# Shaping a minibinder against an SCP-2 family protein

A tryptophan, with its broad aromatic ring, sits on a helix in the site studied here. The target is an SCP-2 sterol transfer family protein from Micromonosporaceae, possibly a single domain, and the binder is an 83-residue minibinder. All structures and outcomes are computed by a model that judges predicted interfaces, and none is measured.

Target sequence: MSHAADDDIEAFFDRVARFGYEPRLERTSGTMRFEIFDDQRADQETDHWLVTFSRGHLDASRGQHPADTVIRIDRATFRDLITGRANMVENWLRNRVQAFGAPTLLFQFWLIPGLFPGPPDADHPRDFVRRARR

Starting binder: NREKIREAEREAERMRENYPAKLRILKKYWFEAKAVWRASGGDQDARALWLQFKALYEEAYPIAGRLPKEDEEDFREFKRENQ

A model of the two together, with the target as the first chain:
């Protein structure tokens, strides 16, 4: 496993683990596991990251644990999401982000303010949704 | 060039087969979030969640193309109730 190739992804999940409490998710509990694979090499080991929601409190840890929803995503696409170069809803629609189970946690996760960077949508009348500028 | 065209055609077909179901999933969560907002007596966090799912649905259909007529009518009804 390449150390340099995983630093940004690990840093993202460390940020999730330190996020603390999101009040918009006060009524949200559940588990979502990211399966991050590499399209370039079929023999590359898939990375597994579990995100836990406990009444609005977030946690993240490495490991292939059972989860309510599993998100399968190519590593390059995941990097584009965490650097603001891609939109989660668009990539879910185009099957580049695949949800096994209900996608509710994925969408709520995507919408947490301050978690994913992205272009500001300053010309949109609502501030509740982050999206790539068209 | 021929291979890229065939891959684009396969991708477009996969997306057409997925889009109605995925739009219905977004619509379902949008309406469920509205029900939570109503049940809460107008809670602002529940309203914010409801509006987030509405915006996700509104963003989805420029990508997916024109909504099915049935979904358009449901969407208009939702907009009327929230204007």
């Amino acid at each position: 496993m390449s150390h340099a190739a995983d630093d940004d992804i690990e840093a993202f999940f460390d940020r999730v683990a330190r996020f603390g409490y999101e009040p918009r998710l006060e009524r949200t509990s559940g588990t979502m596991r990211f399966e991050i694979f590499d399209d370039q090499r079929a023999d590359q080991e898939t990375d597994h990251w579990l995100v836990t929601f406990s009444r609005g409190h977030l946690d993240a840890s490495r490991g292939q644990h059972p989860a309510d929803t599993v998100i399968r995503i190519d590593r390059a696409t995941f990097r584009d999401l965490i650097t603001g170069r891609a939109n989660m809803v668009e990539n879910w629609l185009r099957n580049r982000v695949q949800a096994f189970g209900a996608p509710t946690l994925l969408f709520q996760f995507w919408l947490i303010p301050g978690l994913f960077p992205g272009p500001p949508d300053a010309d949109h009348p609502r501030d509740f949704v982050r999206r790539a500028r068209r | 060039n021929r291979e890229k065209i065939r891959e684009a055609e396969r991708e477009a077909e996969r997306m057409r087969e997925n889009y109605p179901a995925k739009l219905r999933i977004l619509k379902k969560y949008w309406f469920e979030a509205k029900a939570v907002w109503r049940a809460s007596g107008g809670d602002q966090d529940a309203r914010a969640l409801w509006l987030q799912f509405k915006a996700l649905y509104e963003e989805a259909y420029p990508i997916a193309g024109r909504l099915p007529k049935e979904d358009e009518e449901d969407f208009r009804e939702f907009k009327r109730e929230n204007q």

Every change is to the binder, and target residues are labelled as such. Each variant is built from and compared with the running best, initially the starting binder.

## Y to W at position 19, S to V at 40, E to Q at 58

Problem: Do these changes across both helices help?

Solution: The variant ranks worse. Neither it nor the starting binder has a reliable pose, so contacts cannot explain why.

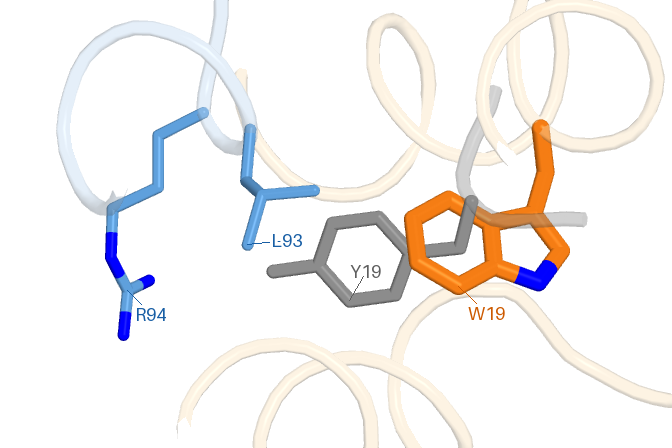
Y to W at position 19 near target L93 and R94, with old side chains gray, new ones orange and target residues blue. Only one of the repeated predictions is pictured each time, with dashes for its possible hydrogen bonds; a bond that most other predictions lack is treated as absent in the text.

## M to E at position 15, D to I at 45, I to Y at 63

Problem: What follows from adding a charge to helix 1 and removing one from helix 2?

Solution: This variant comes out behind in the prediction. Its placement remains uncertain, leaving the cause unknown.

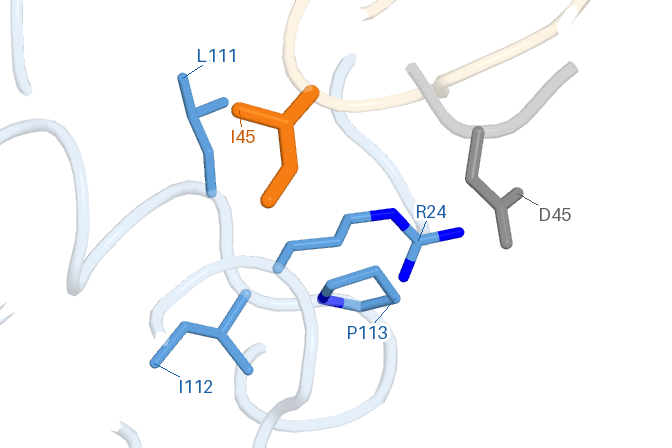
D to I at position 45 near target R24 and L111, with the old binder laid onto the new pose.

## Y to V at position 29, R to E at 38, E to Q at 59

Problem: How does a smaller helix 1 residue fare alongside two charge changes?

Solution: It ranks far better and becomes the running best, keeping all three changes. A credible pose appears: Q59 hydrogen-bonds to target N87, V29 grazes target T104, and E38 has no lasting partner. Removing tyrosine's bulk may let the helix settle, but no change is isolated.

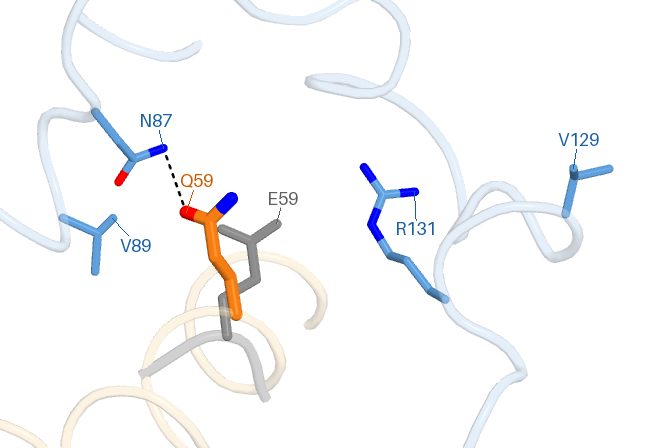
E to Q at position 59 near target N87 and V89.

## Y to F at position 19, A to G at 46, A to I at 60

Problem: What does trimming two side chains and enlarging another do?

Solution: The variant falls far behind in the prediction, with no dependable pose. Previously, Y19 rested on target L93, A46 brushed target R27, and A60 brushed target V89 and L93. Glycine may loosen helix 2, or isoleucine may crowd the interface.

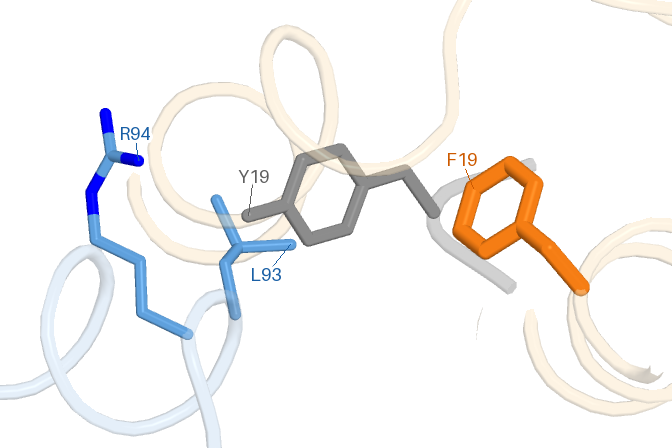
Y to F at position 19 near target L93 and R94, laid onto the earlier pose.

## S to P at position 40, F to Y at 53

Problem: How do a proline in helix 1 and a hydroxyl on helix 2 fare?

Solution: They rank far worse, and the pose becomes uncertain. S40 only skimmed target R27, while F53 lay against target F107, Q108 and L111. Proline could disturb the helix, and a hydroxyl may suit that largely nonpolar patch poorly.

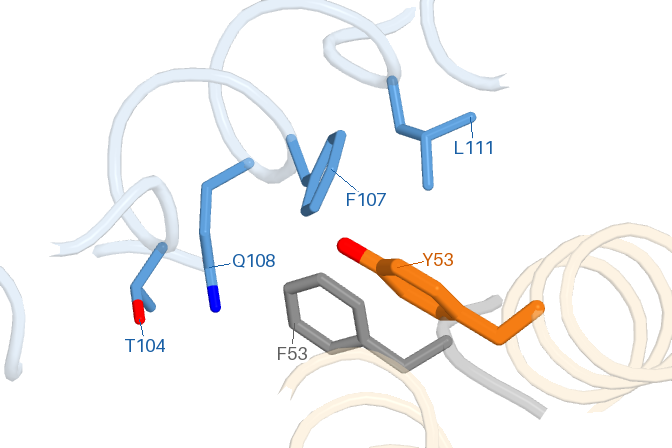
F to Y at position 53 near target F107, Q108 and L111.

## M to H at position 15, R to K at 16, D to H at 45

Problem: What do a lysine and a histidine on each helix bring?

Solution: The prediction is about level, so the running best stands. H15 loses methionine's faint touch on target N95, which K16 now meets. H45 lies against target P23 and R24, as aspartate did, while binder D43 nears the like-charged target E26. Small gains and losses may cancel.

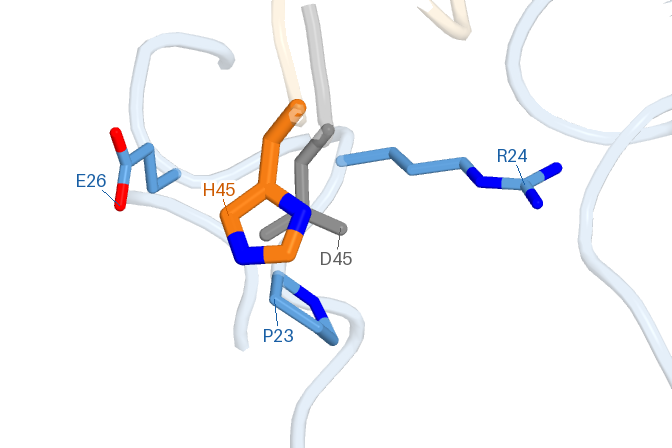
D to H at position 45 near target P23, R24 and E26.

## E to T at position 17, F to Y at 53, A to V at 60

Problem: How does tyrosine at 53 do with different companions?

Solution: The result ranks far worse. The pose shifts: Y53 keeps target F107 and L111 but loses Q108, V60 presses on target L93, and T17 loses a faint touch on target N95. Despite new helix 1 contacts, binder L56 leaves target F107 and binder I63 leaves target E90. Tyrosine is suspect in two setbacks, though never tested alone.

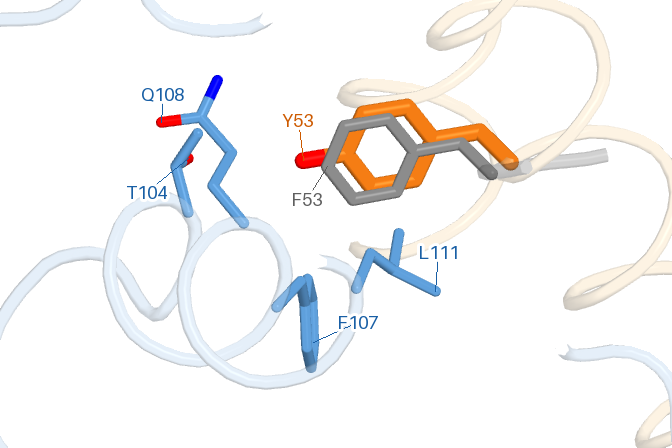
F to Y at position 53 near target T104, F107 and L111.

## L to Q at position 26, Q to R at 52

Problem: What happens with a new amide on helix 1 and a positive charge on helix 2?

Solution: The variant lands far behind in the prediction, without a trustworthy pose. L26 lay against target W92 and F107, aromatic partners that probably suit glutamine less. Q52 hydrogen-bonded to target R24 and the backbone of target L111; arginine there could repel R24.

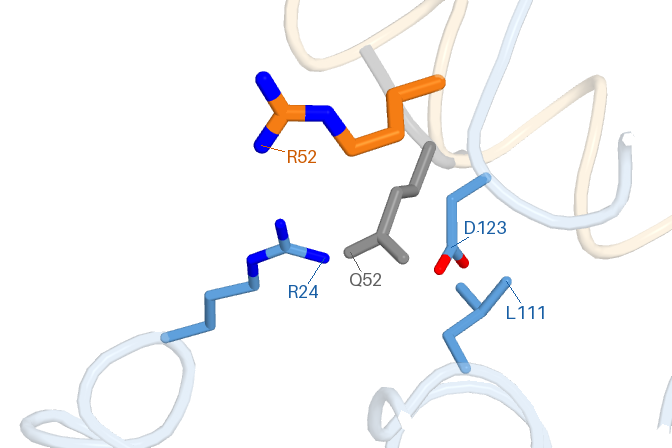
Q to R at position 52 near target R24 and L111, laid onto the earlier pose.

## S to Q at position 40, D to Q at 45, I to H at 63

Problem: How do two glutamines and a histidine compare?

Solution: They rank far worse, leaving no reliable pose. S40 skimmed target R27, D45 met target P23 and R24, and I63 rested on target E90 and L93. Since position 45 accepted histidine, losing isoleucine's nonpolar packing is a plausible, unproven cause.

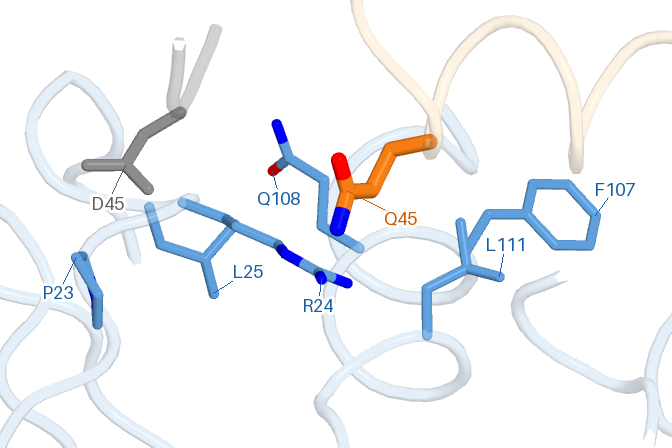
D to Q at position 45 near target P23 and R24, laid onto the earlier pose.

## D to N at position 43, F to L at 53

Problem: What comes of a neutral loop residue and a smaller helix 2 side chain?

Solution: The pair comes out ahead in the prediction, giving a new running best. N43 trades a salt bridge with target R27 for a hydrogen bond and packing. The pose shifts, binder V36 also reaches R27, and L53 keeps only target L111. The gain may come from better seating around R27.

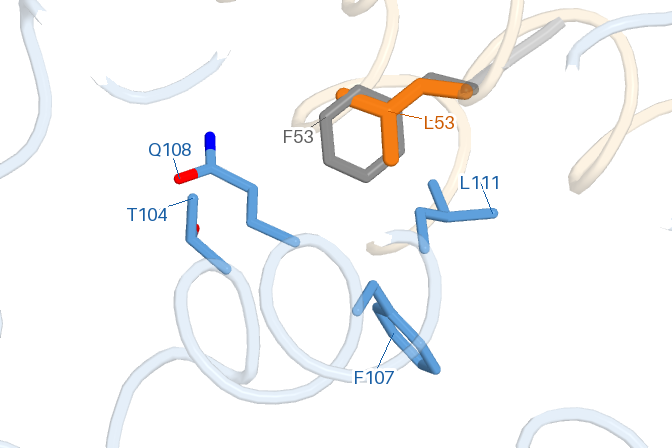
F to L at position 53 near target F107, Q108 and L111.

## I to L at position 25, L to F at 53, P to V at 68

Problem: How does restoring phenylalanine fare with a further change in each helix?

Solution: It ranks better, and all three changes enter the running best. F53 regains target F107 and Q108, while L25 keeps target P103 but loses W92. V68 has no steady partner, yet binder L67 now meets target L93 and binder E70 forms a salt bridge with target R94. Removing proline may steady this stretch of helix 2.

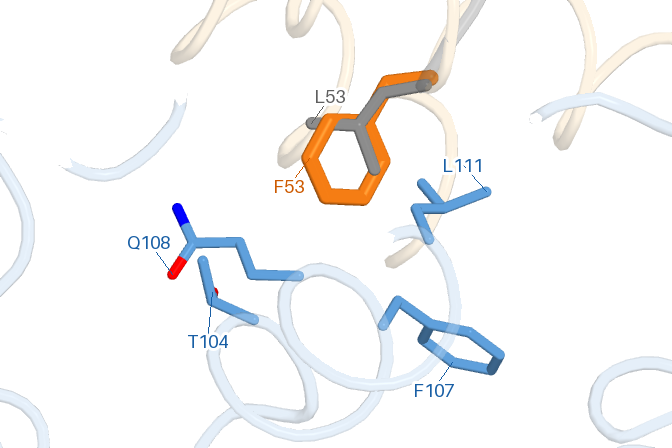
L to F at position 53 near target F107, Q108 and L111.

## L to A at position 26, D to H at 45, F to L at 53

Problem: What if two nonpolar side chains shrink and histidine returns?

Solution: The ranking is essentially unchanged, and the running best stays. A26 keeps target W92 but loses F107, which binder V29 picks up, perhaps compensating. L53 holds target F107 and L111 without Q108, and H45 exchanges target R24 for E26.

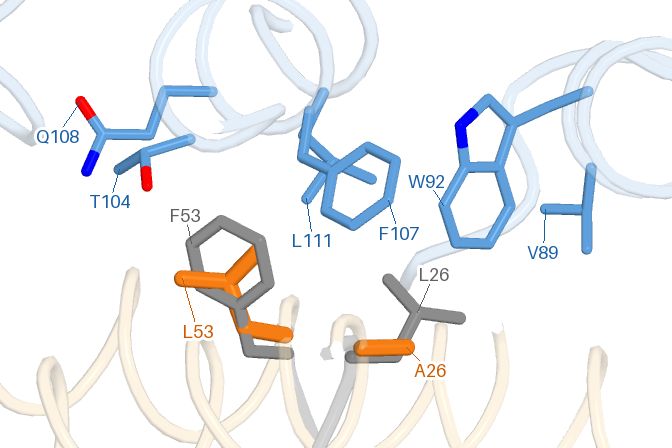
F to L at position 53 and L to A at 26 near target W92, F107 and L111.

## Q to D at position 59, A to F at 64

Problem: How do an acid and an aromatic ring fare on helix 2?

Solution: They come out behind in the prediction. Q59 rested on target P125, whereas D59 merely grazes target D123, a potentially repulsive neighbour. F64 only skims target L93, as alanine did, so its bulk apparently adds little.

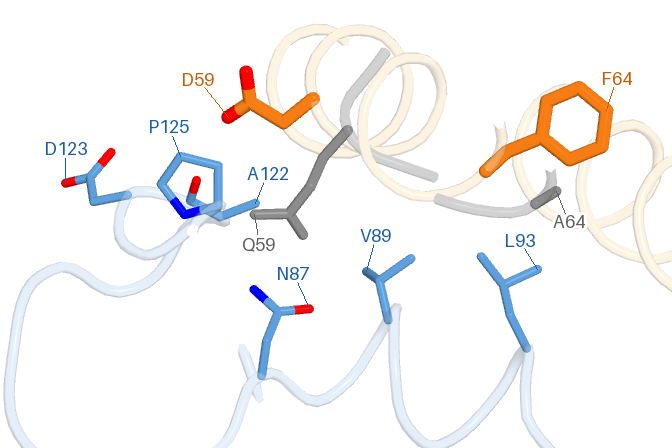
Q to D at position 59 and A to F at 64 near target L93, D123 and P125.

## A to P at position 48, L to F at 49, E to Q at 70

Problem: What do these changes toward either end of helix 2 do?

Solution: The variant ranks far worse. P48 retains little of alanine's contact with target R24, F49 moves from target Q108 to R24 and L25, and Q70 loses the salt bridge with target R94. Binder N43 and D45 also lose packing, suggesting a distorted helix start.

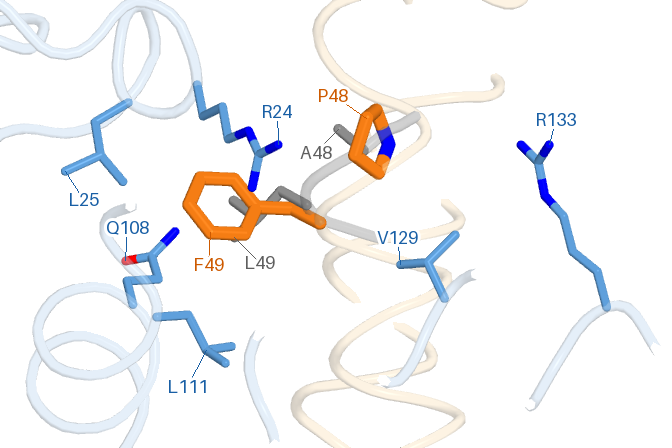
L to F at position 49 and A to P at 48 near target R24, L25 and Q108.

## K to W at position 22, L to W at 25, A to V at 64

Problem: How do two tryptophans on helix 1 and a valine on helix 2 fare?

Solution: They finish far behind in the prediction, with no credible pose. K22 lay along target W92 and L93, hydrogen-bonding to the W92 backbone and target N95. L25 met target P103, and A64 grazed target L93. The rings may be too bulky, and tryptophan cannot mimic lysine's flexible reach.

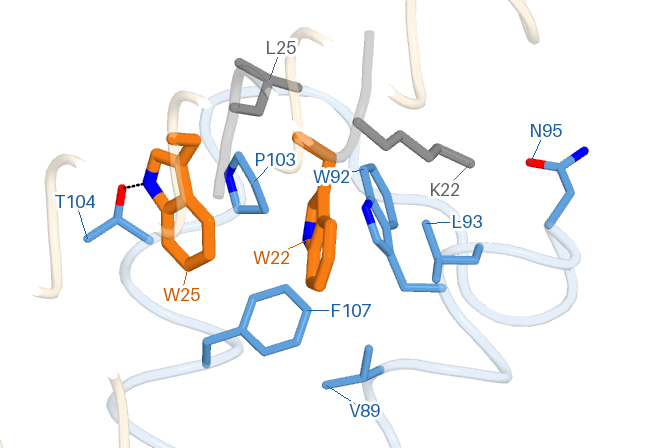
K to W at position 22 and L to W at 25 near target W92, N95 and P103.

## K to A at position 22, A to I at 64

Problem: What if position 22 shrinks while 64 grows?

Solution: This ranks worse. A22 still touches target W92 but lacks lysine's hydrogen bonds. I64 gains packing on target L93 and binder Y19 bonds to target R94, but binder V29, L56 and I63 lose contacts. The losses seem to outweigh the gains.

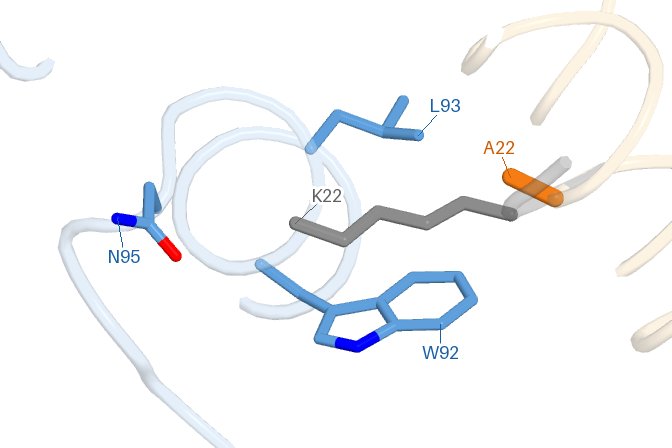
K to A at position 22 near target W92, L93 and N95.

## K to E at position 22, D to S at 45, L to F at 49

Problem: How does a charge reversal on helix 1 do with two helix 2 changes?

Solution: The variant comes out far behind in the prediction. E22 keeps the packing on target W92 and L93 but loses the hydrogen bonds; a carboxylate cannot donate to a backbone carbonyl. S45 only brushes target P23 and R24. F49 spreads onto target R24 and L25, possibly costing binder Q52 its bond to the target L111 backbone.

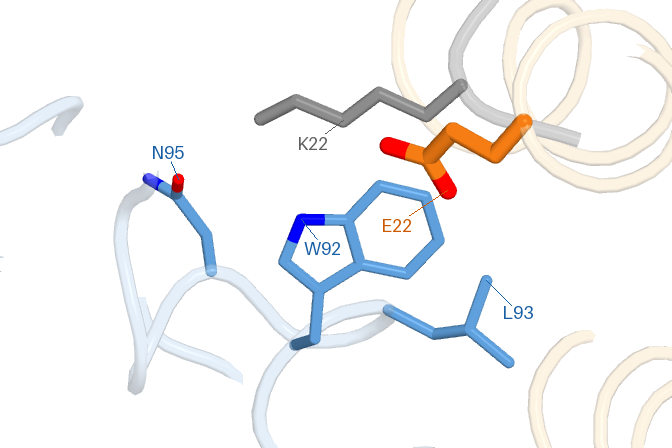
K to E at position 22 near target W92, L93 and N95.

## L to F at position 25, D to Y at 45, F to P at 53

Problem: What follows from two new aromatics and a proline within helix 2?

Solution: The design ranks worse. In a shifted pose, F25 adds target W92, and Y45 moves from target P23 and R24 to E26 and R27. P53 loses all steady target contact, and binder L26 leaves target F107. Uncovering that nonpolar patch probably outweighs the additions.

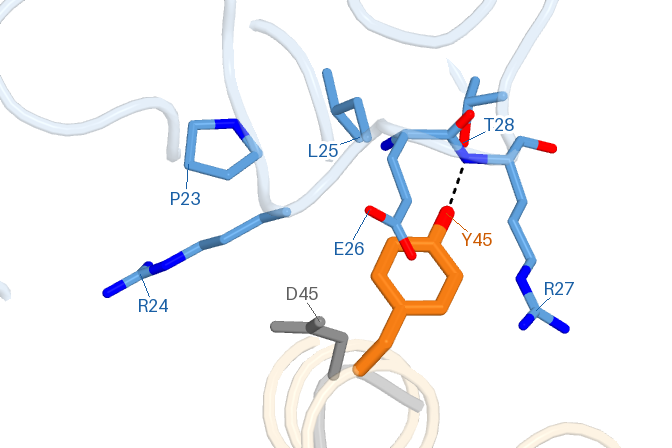
D to Y at position 45 near target E26 and R27, with the old binder laid onto the new pose.

## Y to L at position 19, L to T at 25

Problem: How do two smaller side chains on helix 1 compare?

Solution: The prediction is roughly even, so the running best remains. L19 still meets target L93 and T25 still meets target P103, although the pose shifts and binder Q59 leaves target P125. Both positions seem to tolerate less bulk.

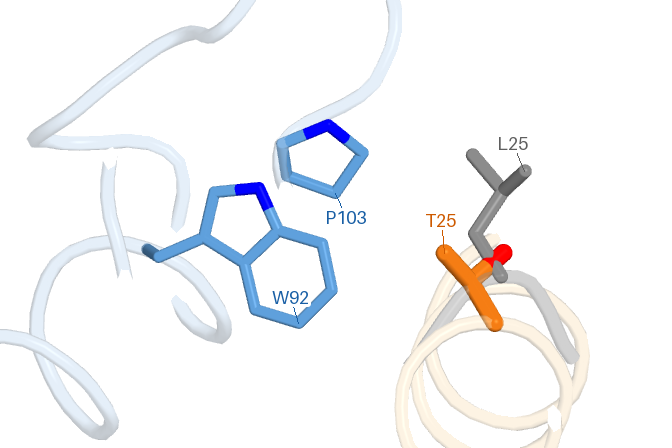
L to T at position 25 near target W92 and P103.

## The overall best design

The best design carries L25, V29, E38, N43, Q59 and V68, with its original F53 restored. It ranks far better than the start and has a confidently predicted interface.

Final binder: NREKIREAEREAERMRENYPAKLRLLKKVWFEAKAVWEASGGNQDARALWLQFKALYEQAYPIAGRLVKEDEEDFREFKRENQ

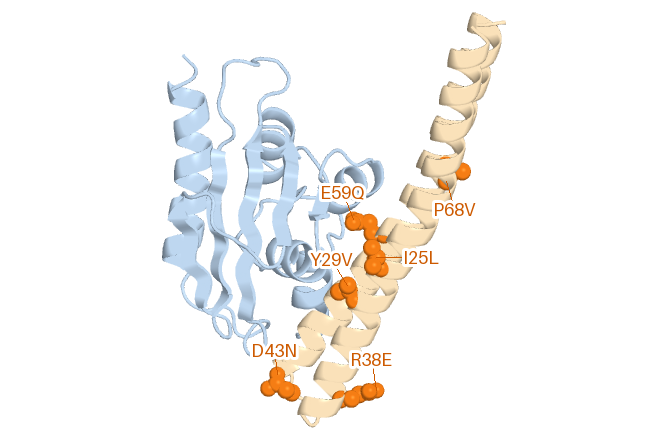
The final complex, with the target pale blue, the binder pale orange and side chains that differ from the start as orange spheres.

## What this target wants

Because changes came in groups, these preferences are inferences. The predictions favor a nonpolar core, with binder L26, F53 and L56 covering target W92, F107 and L111, and binder Y19, I63 and L67 meeting target L93. Position 53 accepts phenylalanine or leucine, and positions 19, 25 and 26 tolerate some smaller side chains.

Around that core, they favor lysine at 22 for the target W92 backbone and N95, glutamine at 52 for target R24 and the L111 backbone, and glutamate at 70 for target R94. Small V29 and neutral N43 and Q59 each arrive with an improvement.

The predictions argue against proline in the helices, tyrosine at 53, phenylalanine at 49, an acid at 59, replacing K22, and enlarging A60 or A64.